The target was a bacterial leucine-responsive regulatory protein: MNLDPLDHKIVTFLQKDARMSNTALADLVGLSPSACLRRVRTLERTGVIKGYLARVDPKALGIGLTVIVHIGLQHHDDEALAAFENAVSGSANILGCDMISGRDDYMLRVGSADISDYERVHREQLSKLPGVTRIESYFVLRTVGN

The starting design was a 78-residue minibinder: MMDIEELLSLSPDELEKRVKEEVEIMIKEFPDNPEAAKMLRFNGGQSIENHARGDKESAEAYLRGIEKVYEYYERLRQ

Structure prediction before any mutation:
């Protein structure tokens, strides 16, 4: 699905400020408010705009430490993968999970209050995920860009 | 800095002794930074545990993690 130039501008502005009024957006892209709104609603209906989310300071949620975690599983059949992915979906500490190519099978983003809390998450949650044979933890020291 | 290839060639007991000694020396350089101390100890403990179970690649990754944490906080101190 290819965006025309106006729809591309619309999504680019909304990616920067999703709370922008429709009239402000229309002015920026050179459309009437009604034409702009129609385009936005089509982008939403067709799934180009998948939704809107607030970007929240992790510290306000009690997340003082982010850890990148590489996970290796013992087995790679569909049942093993589904069991792992279902367990990950149930954890509030796991902020993201990607299946990756290479030595390990998944990369997780794990949030915790601090190092001591991460040690608990590592021991009580990550080590107990189904099929896990390898856990490699990388503390995020600094985030570049936002 | 630590000689990681030398450390990985040690027995589990010898590596544990050497890593704990190095980490505690590093921690003394950051007396006002308990997070640095905790990160260094976590990487140290993981390197020891993974070396003892024969996972040389993970042990190496954690030893390099000790160096990266140390260098990061050392640069912030200067």

The site combined a strand, target residues Thr133 to Phe139, with a neighbouring helix carrying Ile115, Tyr118 and Glu119. From the binder's third helix, Met39 and Phe42 covered a largely hydrophobic patch around target Ile115 and Phe139. Its fourth helix lay along the strand and reached target Leu141 in the loop beyond, while binder Asp55 and Glu57 paired with target arginines. All structures and outcomes here came from computational prediction, and real binding may differ.

Each mutant was compared with the template, the best design up to that point.

## p.Ala61Phe

Ala61, on the binder's fourth helix, only grazed target Glu136. Replacing it with phenylalanine gave a predicted gain, and this mutant became the template. The ring lay against target Glu136, Ser137 and Tyr138, probably covering strand surface that a methyl group could not reach. Nearby polar contacts also shifted: binder Arg53 gained a hydrogen bond to the backbone of target Thr133, and Asp55 lost its salt bridge to target Arg103.

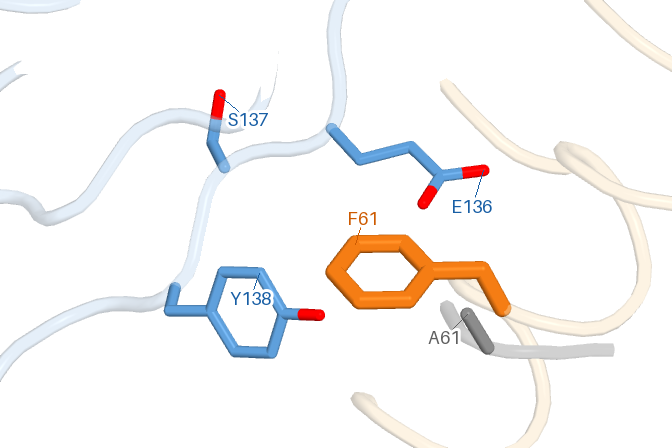
Binder p.Ala61Phe beside target Glu136, Ser137 and Tyr138, with the old side chain in gray, the new one in orange and target residues in blue. These views use one predicted model apiece and draw its polar contacts as dashes; the text follows the consensus of the predictions, so the two can differ.

## p.Phe61Leu

The new phenylalanine, spanning target Glu136 to Tyr138, was next exchanged for leucine. The predicted effect was strongly negative. Leucine still touched Glu136 and Tyr138 but missed Ser137, and binder Glu57 lost its salt bridge to target Arg134. A short, branched side chain may have fitted the strand less well than a flat ring.

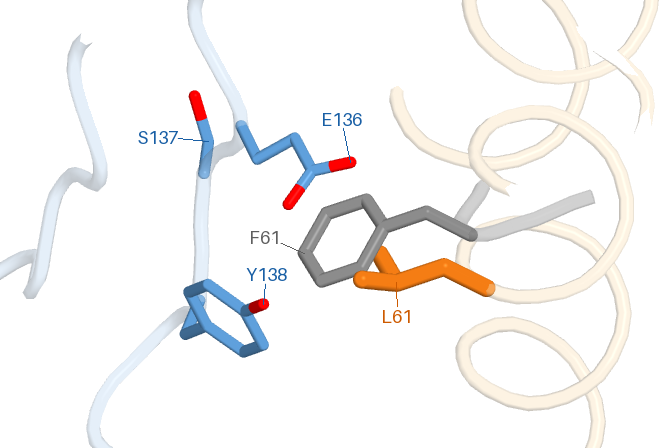
Binder p.Phe61Leu with target Glu136, Ser137 and Tyr138.

## p.Lys38Gly

Lys38, on the binder's third helix, rested against target Ile115. The glycine mutant outperformed in silico and was carried forward. Gly38 hardly touched Ile115 and no new contact appeared, so the contacts did not explain the gain. A long, charged side chain may simply have been awkward beside this hydrophobic residue.

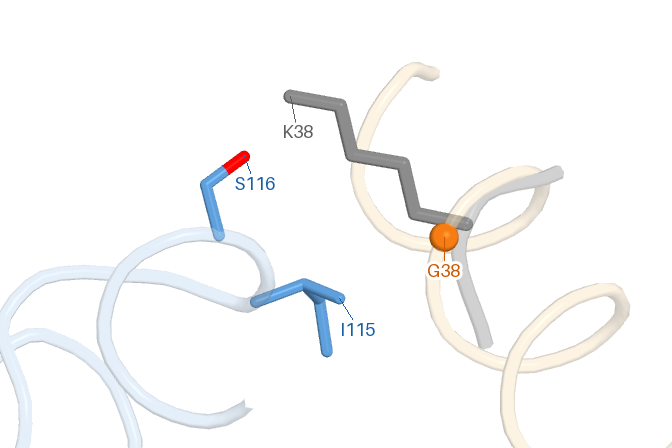
Binder p.Lys38Gly with target Ile115 and Ser116.

## p.Asp55Asn

Asp55, in the loop between the binder's third and fourth helices, formed a salt bridge with target Arg134. Substituting its neutral amide left predicted binding about the same, and the template stayed. Asn55 merely brushed target Thr133, and hydrogen bonds from binder Arg53 and Ser58 to the strand were lost. Small gains at binder Ser58 and Tyr62 may have compensated, or the salt bridge was worth little.

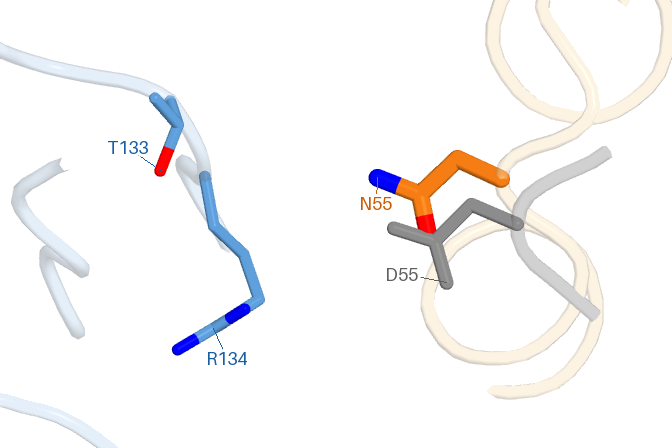
Binder p.Asp55Asn with target Thr133 and Arg134.

## p.Glu35Thr

Glu35, on the binder's third helix, made only glancing contact with target Leu65 and Ile115. Threonine was neutral in silico and was not kept. It had no steady contact with the target, suggesting that this position contributed little in that template.

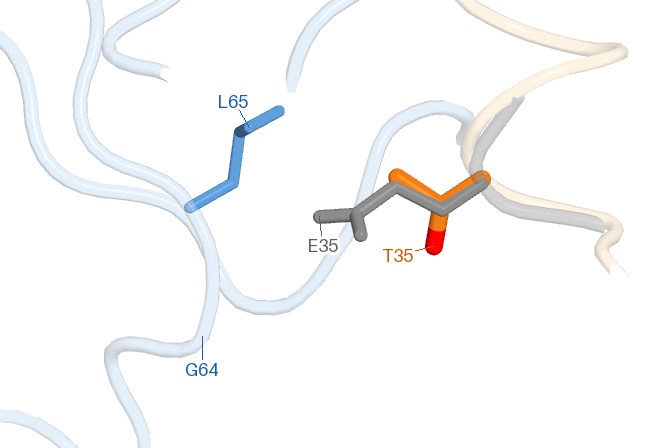
Binder p.Glu35Thr with target Gly64 and Leu65.

## p.Asp55Tyr

Binder Asp55, still paired with target Arg134, was this time changed to tyrosine. No clear gain or loss was predicted. Like asparagine, tyrosine only skimmed target Thr133 and gave up the salt bridge and the same hydrogen bonds. Tolerance of such different residues suggested that the charge pair was dispensable, although aspartate remained in the template.

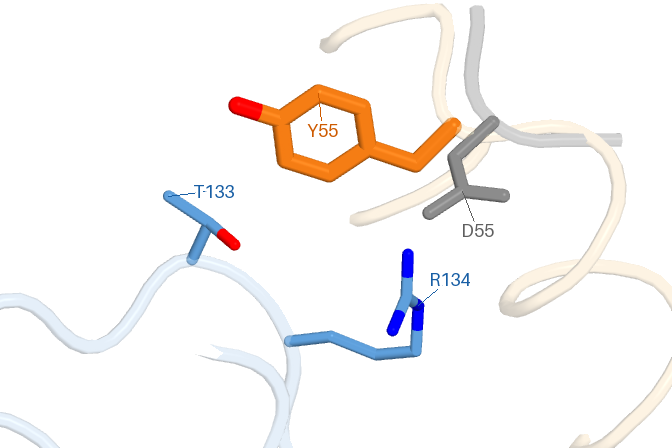
Binder p.Asp55Tyr with target Thr133 and Arg134.

## p.Met39Leu

Binder Met39 sat against target Ile115, Phe139 and Leu141. With leucine in its place, the predicted effect was negligible, and methionine was retained. Leu39 no longer reached Leu141 but held on to Ile115 and Phe139, so a similarly sized hydrophobic group appeared sufficient.

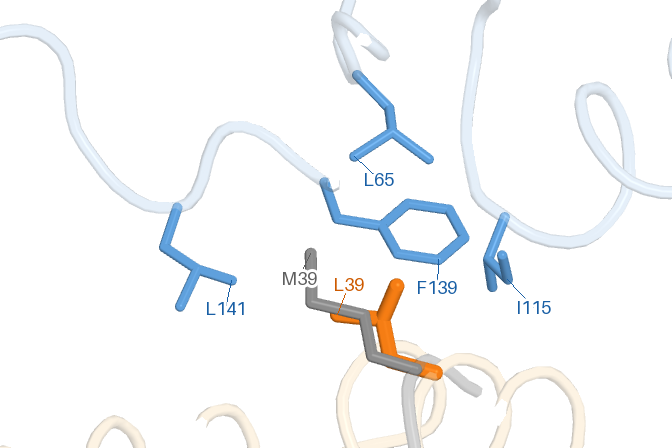
Binder p.Met39Leu with target Leu65, Ile115, Phe139 and Leu141.

## p.Tyr72Met

Tyr72, on the binder's fourth helix, both leaned on target Leu141 and hydrogen-bonded to its backbone. Methionine was predicted to destabilize the complex. It preserved the nonpolar contact but had no hydroxyl to offer, making the lost hydrogen bond the likely cause.

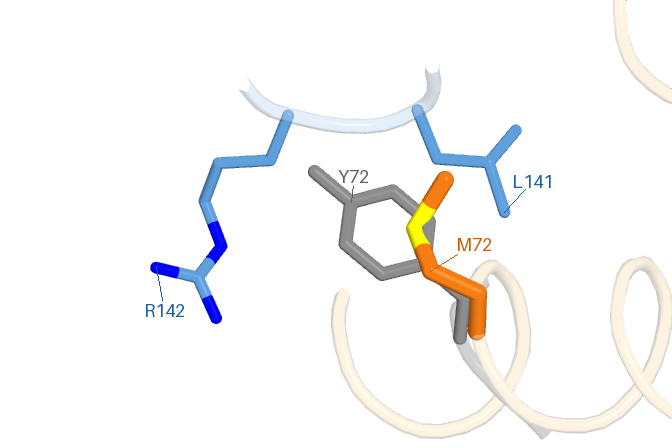
Binder p.Tyr72Met with target Leu141 and Arg142.

## p.Met39Ala

Here binder Met39, which bridged target Ile115, Phe139 and Leu141, was trimmed to alanine. A large predicted loss followed. Ala39 scarcely reached Ile115 and Phe139, probably leaving a gap over the hydrophobic patch that methionine or leucine could fill.

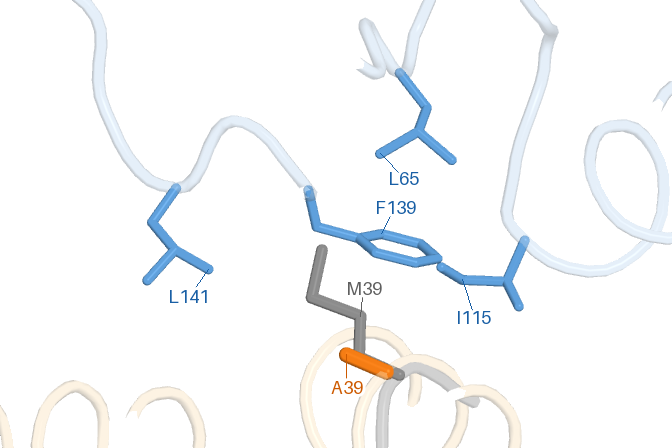
Binder p.Met39Ala with target Leu65, Ile115, Phe139 and Leu141.

## p.Met39Gln

Glutamine was then tried for the same methionine on the target's hydrophobic patch. This mutant underperformed in silico, though less severely than alanine. Gln39 touched target Ile115 and Phe139, just as leucine had, and binder Glu35 picked up contacts with target Asp114 and Ile115. The difference from leucine probably lay in polarity, since an amide is costly to bury among nonpolar side chains.

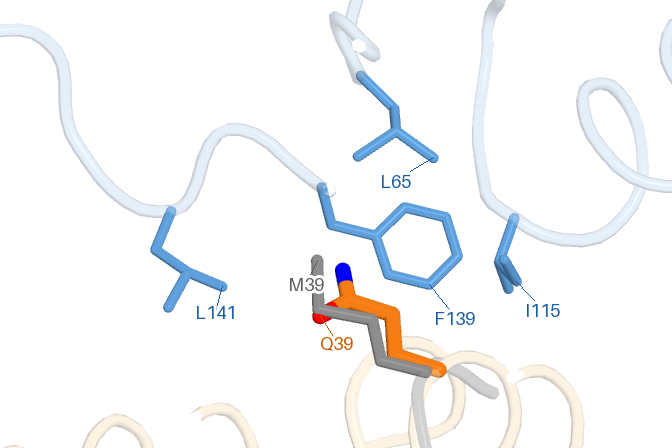
Binder p.Met39Gln with target Leu65, Ile115, Phe139 and Leu141.

## p.Val69Leu

Val69, on the binder's fourth helix, had no lasting contact with the target. Leucine was predicted to improve binding and joined Phe61 and Gly38 in the template. The longer side chain reached target Phe139 and Leu141, plausibly extending the hydrophobic seal around binder Met39. Binder Glu35 also settled against target Asp114, despite their like charges, and hydrogen-bonded to the backbone of Ile115.

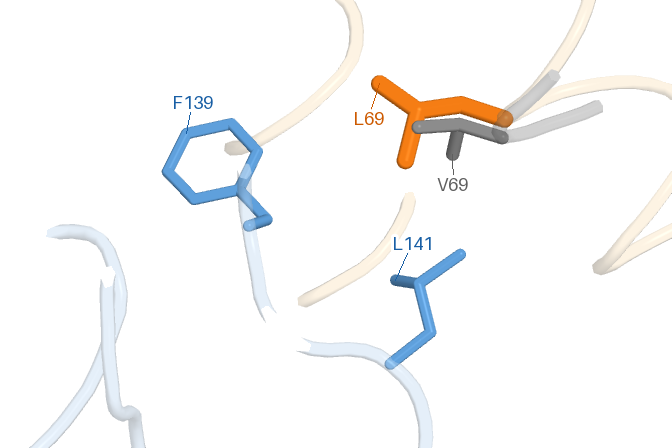
Binder p.Val69Leu with target Phe139 and Leu141.

## p.Tyr62His

Tyr62, on the binder's fourth helix, lay against target Glu136 and hydrogen-bonded to the backbone of Ile135 and Ser137. Histidine made little predicted difference and was not adopted. It kept the Glu136 contact without the hydrogen bonds. The contacts did not show why that loss was tolerated here when a similar one at binder position 72 was not.

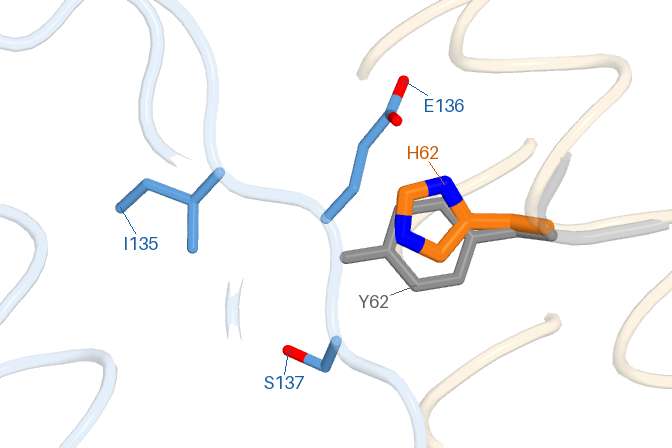
Binder p.Tyr62His with target Ile135, Glu136 and Ser137.

## p.Gly38Arg

Binder Gly38 was only just in touch with target Ile115 and Glu119. Arginine was predicted to impair binding. Yet it lay against target Ile115 and Ser116, hydrogen-bonded to Ser116 and formed a salt bridge with Glu119. Meanwhile, binder Glu35 lost its hold on target Asp114 and the Ile115 backbone. With lysine also inferior to glycine, a long basic side chain here may have hindered the close approach of the two helices.

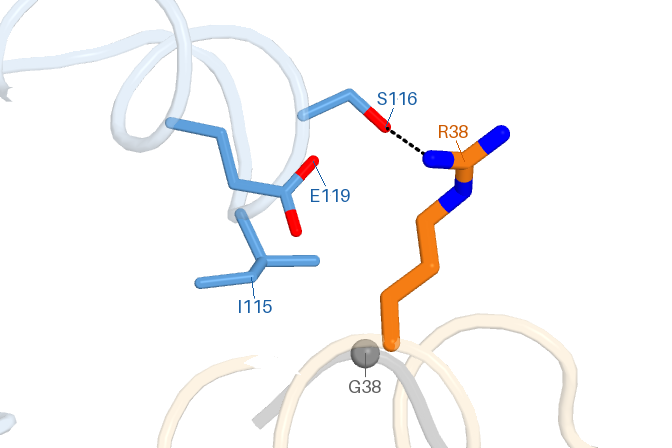
Binder p.Gly38Arg with target Ile115, Ser116 and Glu119.

## p.Glu35Phe

Binder Glu35 now contacted target Asp114 and Ile115, including the backbone hydrogen bond. For phenylalanine, the predicted effect was negative. The ring removed the like-charge pairing and met target Leu65 and Ile115, but the hydrogen bond disappeared, binder Phe42 left Ile115 and binder Leu69 left Phe139. Since the smaller threonine had been tolerated, albeit in an earlier template, bulk disturbing the neighbouring packing seemed a likely cause.

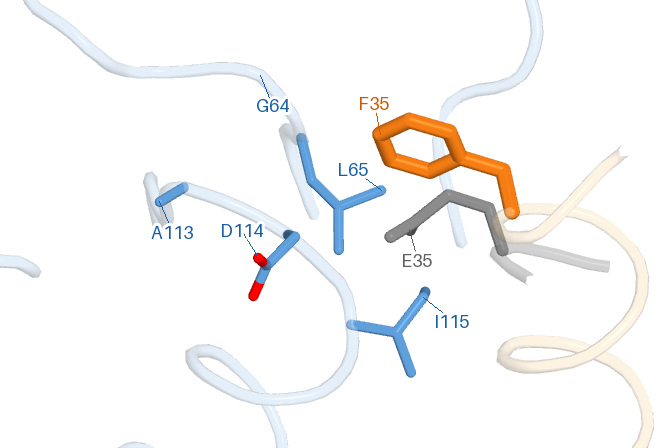
Binder p.Glu35Phe with target Gly64, Leu65, Ala113, Asp114 and Ile115.

## p.Phe61Met

Binder Phe61, lying across target Glu136, Ser137 and Tyr138, was replaced by methionine. The mutant performed on a par with the template in silico, and phenylalanine stayed. Met61 touched the same residues as leucine had, so missing Ser137 could not alone explain leucine's large predicted loss. Methionine's length and flexibility may have suited the surface better, although the template had also changed in between.

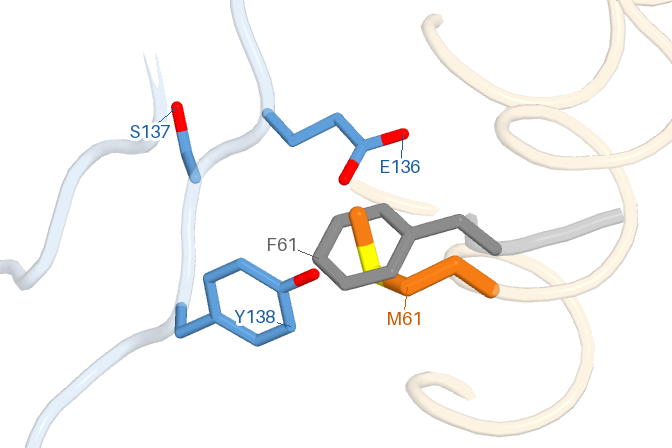
Binder p.Phe61Met with target Glu136, Ser137 and Tyr138.

## p.Gln46Asn

Gln46, on the binder's third helix, lightly touched target His122. Shortening it to asparagine left the predicted stability of the complex essentially unchanged, and the mutation was dropped. The contact remained just as faint, consistent with a peripheral position.

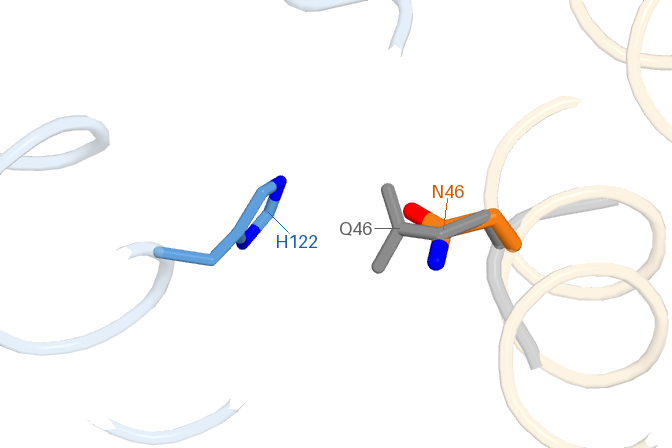
Binder p.Gln46Asn with target His122.

## The design and its site

The best design was p.Lys38Gly/p.Ala61Phe/p.Val69Leu, which showed a large predicted gain over the start and a confidently modelled interface: MMDIEELLSLSPDELEKRVKEEVEIMIKEFPDNPEAAGMLRFNGGQSIENHARGDKESAEFYLRGIEKLYEYYERLRQ

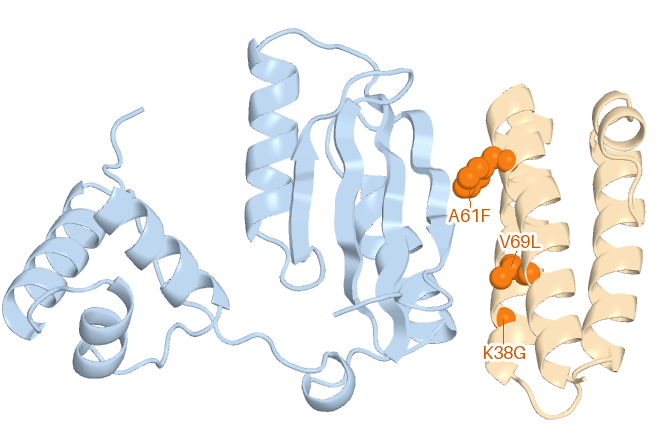
The whole final complex, with the target in pale blue, the binder in pale orange and side chains that differ from the start as orange spheres.

The predictions favored nonpolar coverage of target Ile115, Phe139 and Leu141, with methionine or leucine at binder position 39 and leucine at 69. Binder Phe42 spanned the target's helix and strand but was never varied. Along the strand, they favored phenylalanine or methionine at binder position 61, facing target Glu136 and Tyr138, and beyond it tyrosine at 72, bonded to the target's Leu141 backbone. Glycine was the best residue tried at binder position 38, whereas positions 46, 55 and 62 tolerated the substitutions tested.

The models disfavored a small or polar residue at binder position 39, leucine or alanine at 61, methionine at 72, a long basic side chain at 38 and a bulky ring at 35. Overall, a close hydrophobic fit appeared to matter more to predicted binding than the salt bridges that were added or removed.